A phenylalanine stands out on one helix of our target, bacterial peptidyl-tRNA hydrolase, offering its aromatic ring to a 73-residue minibinder.

The target's sequence: MDVETHDSTPGVKQVIIVNNALKLPKGKLAAQVAHAAVAAFLEADEPVQRDWLADGMPKIVLKADDEEKLLALEALAQAQAIPAYLVADAGKTVLAEGTITCLGLGPAVEDALDALTGDLKLL

The starting binder: MWEEFIEILREISEDLSNISDENAEEVARNVAKRLKRIKELFKKAEEEGEEELAKMLLAFLEQIADGVEIEAQ

Co-folded model of the target and the binder:
């Protein structure tokens, strides 16, 4: 449609992907997403960290059907030097210890994240 | 001050890594305390004229308030 390309400077965002098979309660889910966001952010280079914060911390939350998808995405992100952090449950909940609950990707260039996660649906 | 902000975020990450059904309320309180430290860091950045840092810290704090709908500031 109308091209609202303001500048060819690439934007950065973060993508959090939830293991939707787990059906976590809202509070637990929110905590896992927050953990993934912070931990992945901490792995980014400082210039990217600053850009993302200055842009208002753009992020989206997607869902995946199982933890195998999360592991595959983590490996792909790492191969591209995209910050990636898997959140595992500590085994103090109804979940088994080490259960992967979500994956934080980025902050990183939007196009790179879209290529990795474009087949996933919003939570 | 950037390094202090990053250190506080590391503390939050560690708090969240240990969350369980039994300690969730305690973890939330600890995270709230650390967010208060970030608010104090924002005020310090304003006082010291660190305008770029202050803007980034404010953006962070505003995103937390919008995304969590926390009742306590």
């Amino acid at each position: 449609m109308d091209v609202e390309t303001h500048d060819s400077t690439p934007g950065v965002k973060q993508v959090i992907i939830v293991n939707n098979a787990l059906k976590l309660p809202k509070g637990k889910l929110a905590a896992q997403v927050a953990h993934a966001a912070v931990a992945a952010f901490l792995e980014a280079d400082e210039p990217v960290q600053r850009d993302w914060l200055a842009d208002g911390m753009p992020k989206i939350v997607l869902k995946a059907d199982d933890e195998e998808k999360l592991l595959a995405l983590e490996a792909l992100a790492q191969a591209q030097a995209i910050p990636a952090y898997l959140v595992a449950d500590a085994g103090k909940t109804v979940l088994a210890e080490g259960t992967i609950t979500c994956l934080g990707l980025g902050p990183a260039v939007e196009d790179a994240l879209d290529a990795l996660t474009g087949d996933l649906k919003l939570l | 001050m950037w390094e202090e902000f990053i250190e506080i975020l590391r503390e939050i990450s560690e708090d969240l890594s240990n969350i369980s059904d039994e300690n969730a309320e305690e973890v939330a309180r600890n995270v709230a305390k650390r967010l208060k430290r970030i608010k104090e860091l924002f005020k310090k950045a304003e006082e010291e004229g660190e305008e770029e840092l202050a803007k980034m810290l404010l953006a962070f704090l505003e995103q937390i308030a919008d995304g969590v709908e926390i009742e306590a500031q």

That ring is the target's Phe41, and the binder meets it and its surroundings mainly with its first and third helices. Every structure and every effect on binding here is a computed guess, presumably a reasonable one, and none has been measured. Each variant adds one mutation to the running best, which at first is the starting binder.

In the binder's first helix, Ile6 rests against the target's Phe41. Is the predicted effect of isoleucine 6 to asparagine on affinity positive, negative, or null?

Prediction: Negative. The variant has no reliable modelled placement, so its contacts are unknown. A polar amide is probably a poor partner for the greasy ring.

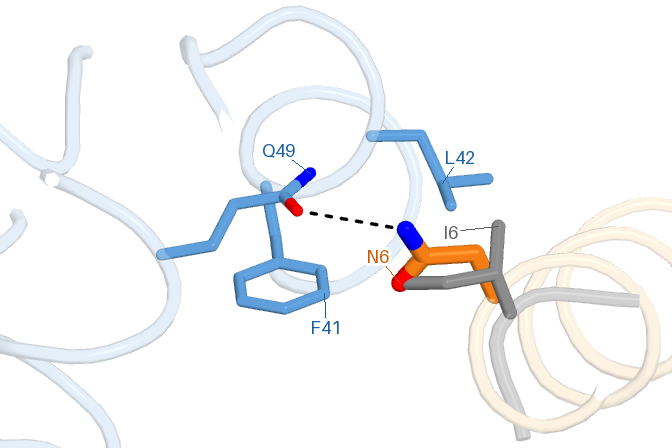
Isoleucine 6 to asparagine near Phe41, Leu42 and Gln49, with the old side chain gray, the new one orange and target residues blue. These views use one predicted model apiece and draw its polar contacts as dashes; the discussion ignores those that don't recur across predictions.

Claim: changing that same neighbor of Phe41, isoleucine 6, to tryptophan improves predicted binding. Agree or disagree?

Prediction: Disagree; it binds worse. Again the placement is uncertain. Taken with asparagine, this suggests that the position needs a nonpolar side chain of moderate size.

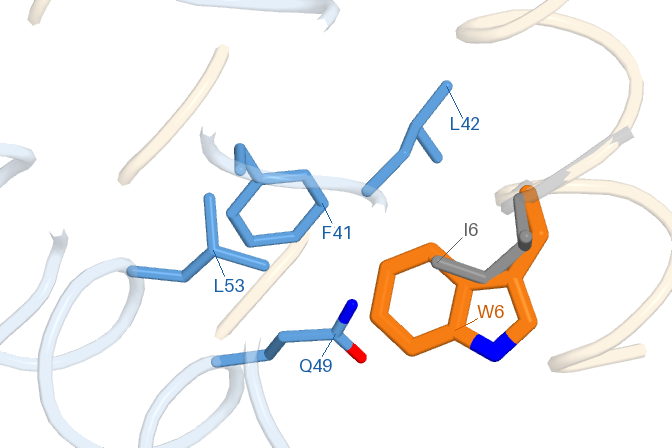
Isoleucine 6 to tryptophan near the target's Phe41, Leu42, Gln49 and Leu53.

One turn along, the binder's Leu9 also leans on Phe41. Could you tell me whether leucine 9 to alanine loses or gains predicted affinity?

Prediction: It gains a great deal, and becomes the running best. Ala9 only grazes the target's Val38 and Leu42, but the binder's Phe5 now reaches Phe41, its Lys55 hydrogen-bonds to the backbone of target Ala54, and its Ala59 meets target Gly56. Leucine may have been propping the surfaces apart.

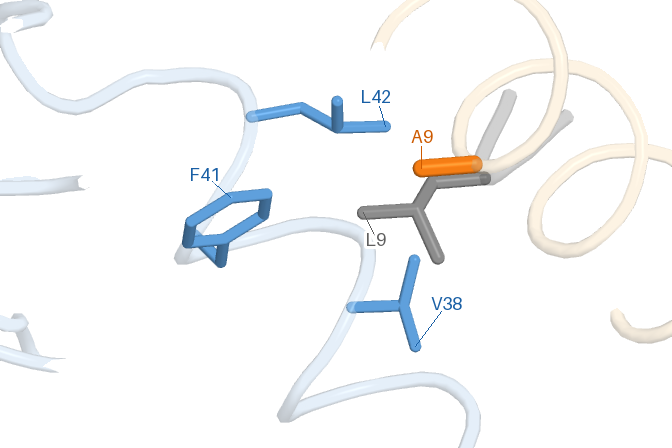
Leucine 9 to alanine beside the target's Val38, Phe41 and Leu42.

Late in the third helix, the binder's Glu71 touches the target's Gly27 and Ala31 and hydrogen-bonds to the Lys28 backbone. How does glutamate 71 to isoleucine compare with the running best?

Prediction: It outperforms it, and we keep it. Ile71 covers the target's Ala30 and Ala31, and the binder's Ile19 joins in on Ala31. These methyl groups likely prefer hydrocarbon to a charge, enough to offset losses that include the hydrogen bond and a salt bridge from binder Asp21 to Lys28.

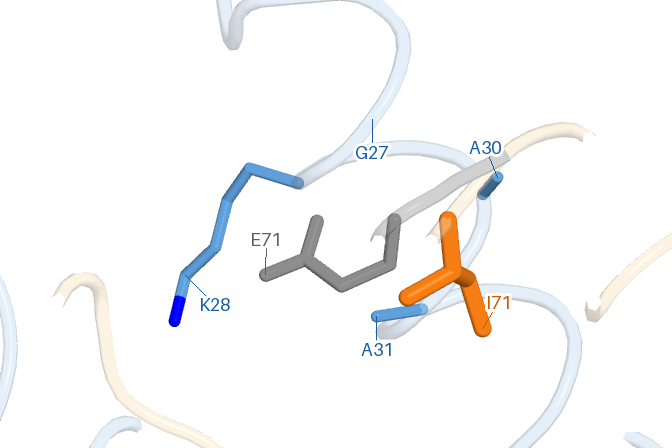
Glutamate 71 to isoleucine beside the target's Gly27, Lys28, Ala30 and Ala31.

Earlier in that helix, the binder's Met56 lies across the target's Arg50, Leu53 and Ala54. Is the effect of methionine 56 to leucine positive, negative, or null?

Prediction: Strongly negative. Leucine touches the same residues, but the binder's Ala59 leaves target Met57, and its Gln63 loses a hydrogen bond to the Gly56 backbone. Perhaps a branched side chain cannot settle as flexible methionine does, and shifts the helix.

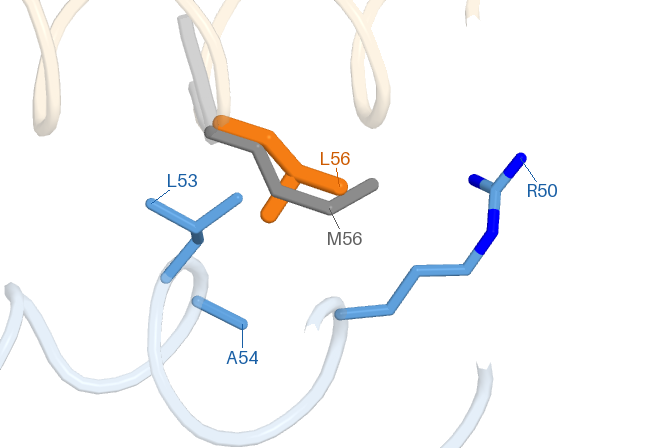
Methionine 56 to leucine against the target's Arg50, Leu53 and Ala54.

The binder's Leu16, in the first helix, sits against the target's Ala34 and His35. Claim: leucine 16 to methionine makes a better predicted binder. Agree or disagree?

Prediction: Disagree; it binds worse. Methionine keeps both partners and the binder's Ile64 reaches target Val38, but Ile19 slips off Ala31 and Ile71 off Ala30. A slender, flexible chain may support this region less firmly.

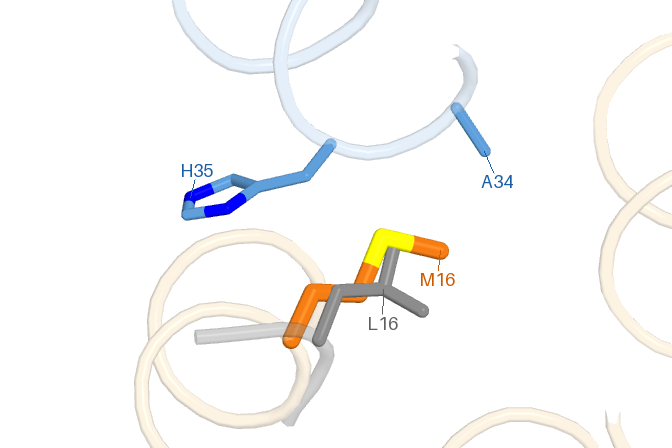
Leucine 16 to methionine beside the target's Ala34 and His35.

Next door, the binder's Ser17 just brushes His35. Does serine 17 to alanine lose or gain predicted affinity?

Prediction: Neither gain nor loss, so serine stays. Alanine brushes His35 just as lightly, which suggests that the hydroxyl contributes little.

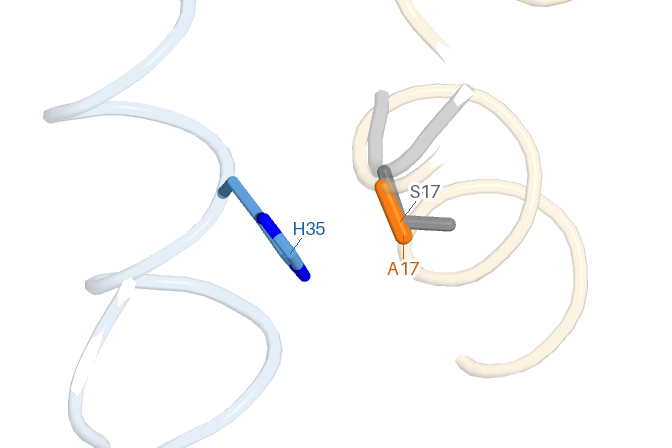
Serine 17 to alanine near the target's His35.

Return to the binder's Leu16, on Ala34 and His35. How does leucine 16 to asparagine compare with the running best?

Prediction: It falls far short. Asparagine holds His35 but loses Ala34, and the contacts elsewhere shift as they did with methionine. Its short, polar side chain probably covers this patch poorly.

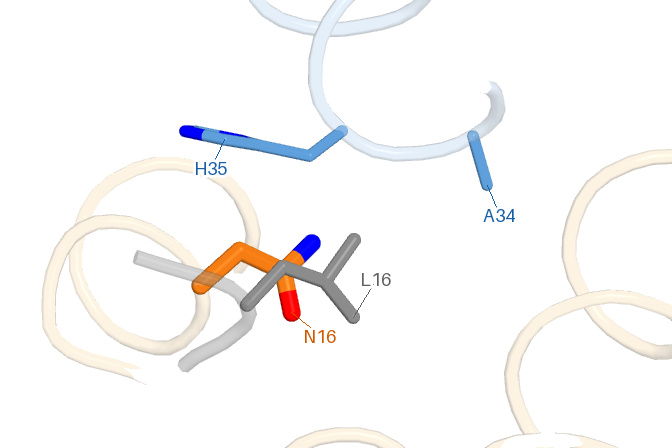
Leucine 16 to asparagine beside the target's Ala34 and His35.

In the third helix, the binder's Gly67 makes only glancing contact with the target's Ala30. Is the effect of glycine 67 to methionine positive, negative, or null?

Prediction: Positive, and this is the new running best. Met67 reaches the target's Ala34 and Lys59. It likely fills space that glycine left empty, and it may also steady the helix, since glycine is a poor helix former.

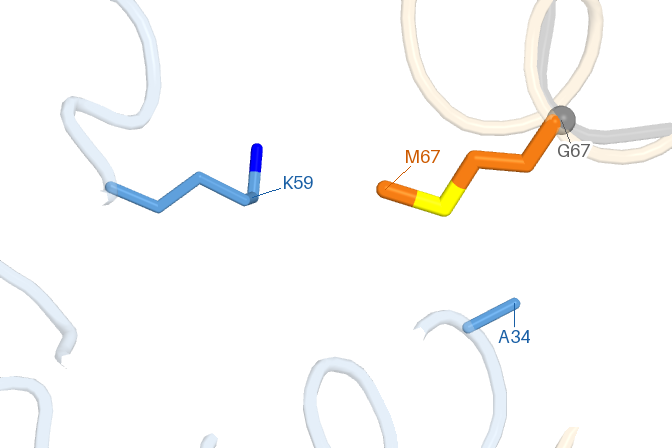
Glycine 67 to methionine beside the target's Ala34 and Lys59.

The binder's Ala9 now lightly touches Val38, Phe41 and Leu42. Claim: reversing the earlier mutation, alanine 9 to leucine, improves predicted binding in this setting. Agree or disagree?

Prediction: Disagree; it binds far worse. Leucine presses on Phe41 and Leu42, but the binder's Phe5 loses Phe41 and its Phe60 loses target Leu53. Both directions tell the same story: bulk here seems to keep the neighbors from seating.

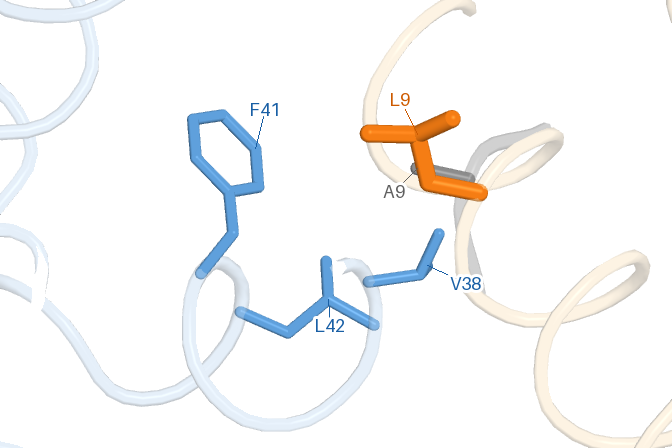
Alanine 9 to leucine beside the target's Val38, Phe41 and Leu42.

At the end of the first helix, the binder's Asn18 has no lasting contact with the target. Would you say asparagine 18 to tyrosine loses or gains predicted affinity?

Prediction: Neither, and we leave it behind. Tyrosine finds no stable partner either, so its ring presumably adds nothing to the interface.

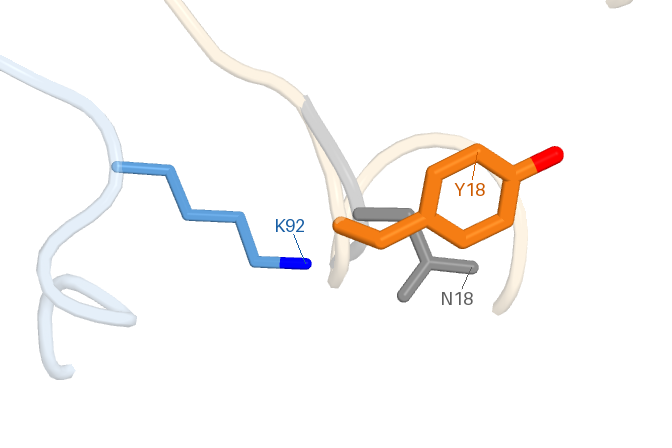
Asparagine 18 to tyrosine, shown with the target's Lys92.

From the third helix, the binder's Phe60 spans the target's Val38, Leu53 and Met57. How does phenylalanine 60 to alanine measure up to the running best?

Prediction: It falls short. Alanine scarcely reaches Leu53 and Met57, and several contacts elsewhere lapse, including binder Ile6 on Leu42. Removing the ring probably leaves a hollow among these nonpolar side chains.

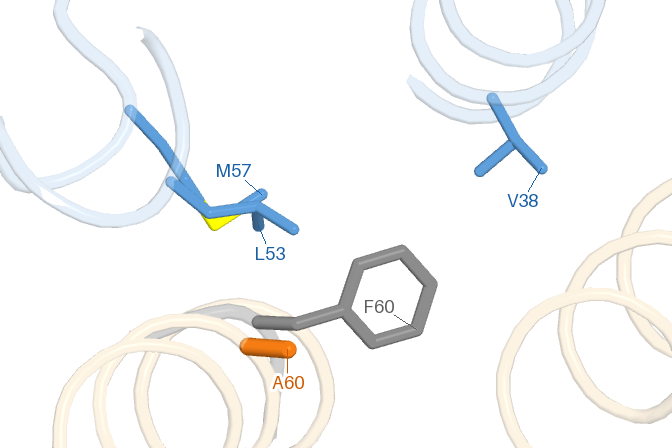
Phenylalanine 60 to alanine among the target's Val38, Leu53 and Met57.

The binder's Met67 lies against Ala34 and Lys59. Is the effect of methionine 67 to isoleucine positive, negative, or null?

Prediction: Null, so methionine remains. Isoleucine keeps Ala34 and trades Lys59 for Ala30, which the binder's Ile71 gives up. Either nonpolar side chain appears to fill the space adequately.

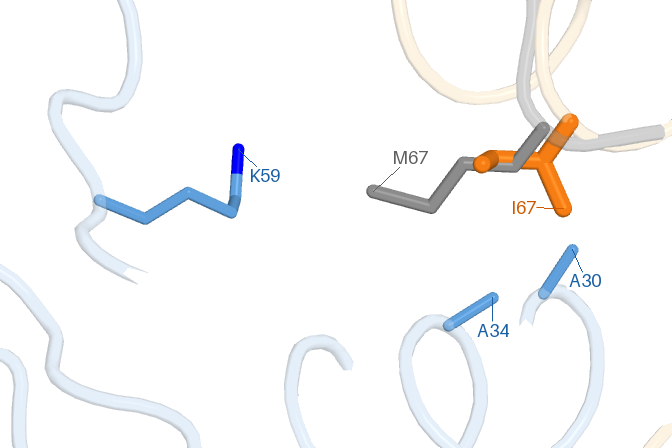
Methionine 67 to isoleucine beside the target's Ala30, Ala34 and Lys59.

Early in the third helix, the binder's Glu52 skims the target's Ala54. Claim: glutamate 52 to aspartate raises predicted affinity. Agree or disagree?

Prediction: Disagree; it's about equal, and glutamate stays. The shorter acid has no consistent target contact, but there was probably little to lose. The binder's Met67 moves from Lys59 to target Val33 at no evident cost.

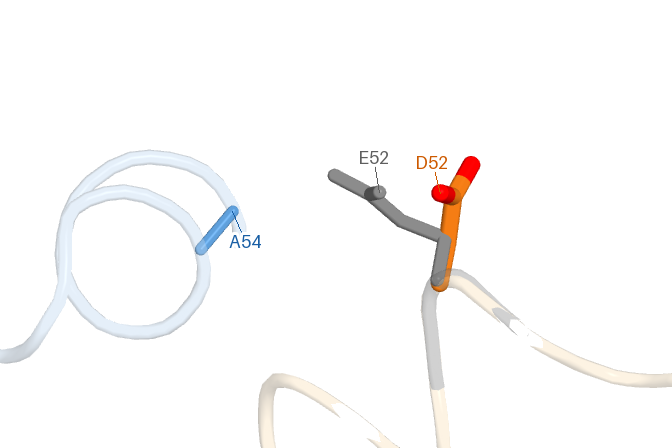
Glutamate 52 to aspartate near the target's Ala54.

Consider again the binder's Leu16, resting on Ala34 and His35. Does leucine 16 to tyrosine lose or gain predicted affinity?

Prediction: Neither gain nor loss; we keep leucine. Tyrosine holds both partners, while the binder's Ile19 leaves Ala31 and its Met67 shifts from Lys59 to Ala30 and Val33. Evidently there is room for a ring.

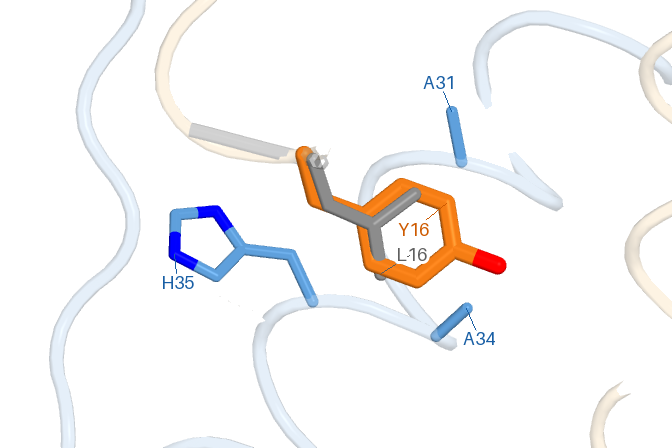
Leucine 16 to tyrosine beside the target's Ala31, Ala34 and His35.

At that same spot on Ala34 and His35, how does leucine 16 to phenylalanine compare with the running best?

Prediction: It matches it closely and does not replace it. Phenylalanine keeps both contacts, and Met67 shifts as it did with tyrosine. A branched hydrocarbon or a ring seems to give firmer cover than methionine or asparagine, although the rings were tried with Met67 present and those two without it.

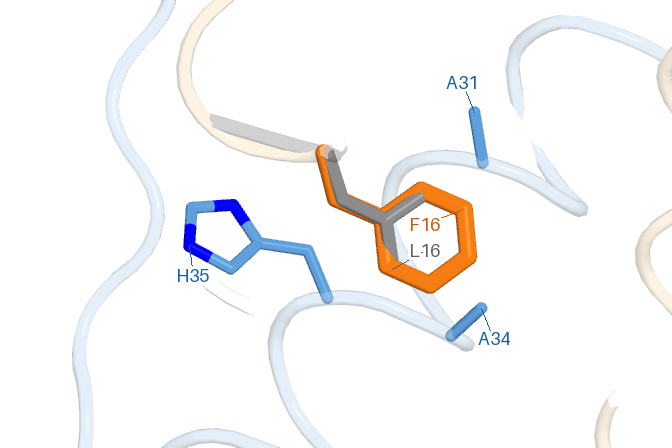
Leucine 16 to phenylalanine beside the target's Ala31, Ala34 and His35.

In the loop after the first helix, the binder's Asp21 touches the target's Thr93 and, in the running best, again forms a salt bridge with Lys28. Is the effect of aspartate 21 to asparagine positive, negative, or null?

Prediction: Null, so aspartate stays. Asparagine keeps Thr93 but gives up the salt bridge. That charge pair may be worth little because water competes for both partners.

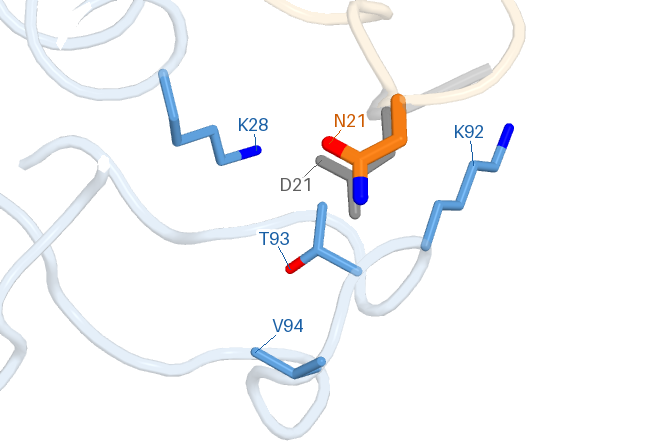
Aspartate 21 to asparagine near the target's Lys28, Lys92, Thr93 and Val94.

Near the end of the third helix, the binder's Ile70 rests on the target's Ala30. Claim: isoleucine 70 to proline makes a better predicted binder. Agree or disagree?

Prediction: Disagree; it's about equal, and isoleucine is retained. Proline still touches Ala30, while the binder's Ile64 gains Val38 and its Met67 gains Val33. Proline usually disrupts helices, but so near the chain's end there may be little to disrupt.

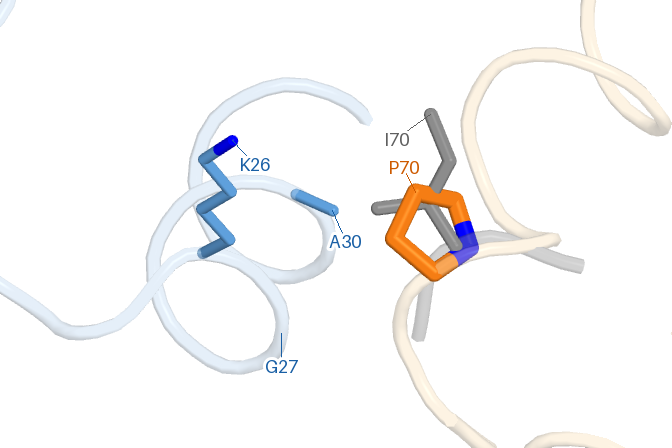
Isoleucine 70 to proline near the target's Lys26, Gly27 and Ala30.

The overall best therefore carries leucine 9 to alanine, glutamate 71 to isoleucine and glycine 67 to methionine. It has a confidently modelled interface and is predicted to bind far better than the starting binder.

Its sequence: MWEEFIEIAREISEDLSNISDENAEEVARNVAKRLKRIKELFKKAEEEGEEELAKMLLAFLEQIADMVEIIAQ

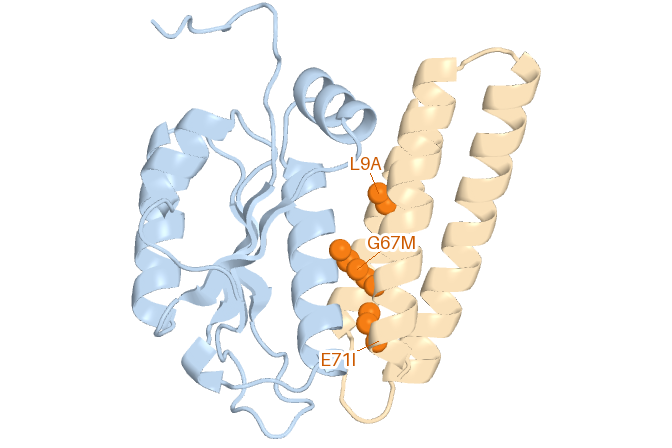
The whole final complex, with the target pale blue, the binder pale orange and the side chains that differ from the start as orange spheres.

So what does this target want? Around its Val38, Phe41, Leu42, Leu53 and Met57, the predictions favor closely fitted nonpolar packing from the binder: isoleucine at 6, a large ring at 60, and a small alanine at 9 that appears to let Phe5 reach Phe41. They favor methionine at binder position 56, beside the target's Arg50, Leu53 and Ala54. The binder's Trp2 and the hydrogen bonds from its Lys55 and Gln63 also belong to this interface, though those residues were never varied.

Along the target's Ala30, Ala31, Ala34 and His35, the predictions favor hydrophobic cover: leucine or an aromatic ring at binder position 16, methionine or isoleucine at 67, and isoleucine at 71. The substitutions tried at 17, 18, 21, 52 and 70 make little computed difference. What the predictions disfavor in the binder is asparagine at 6 or 16, excess bulk at 6 or 9, and empty space at 60 or 67. They also warn against assuming that leucine and methionine are interchangeable at 16 or 56, even when both touch the same target residues.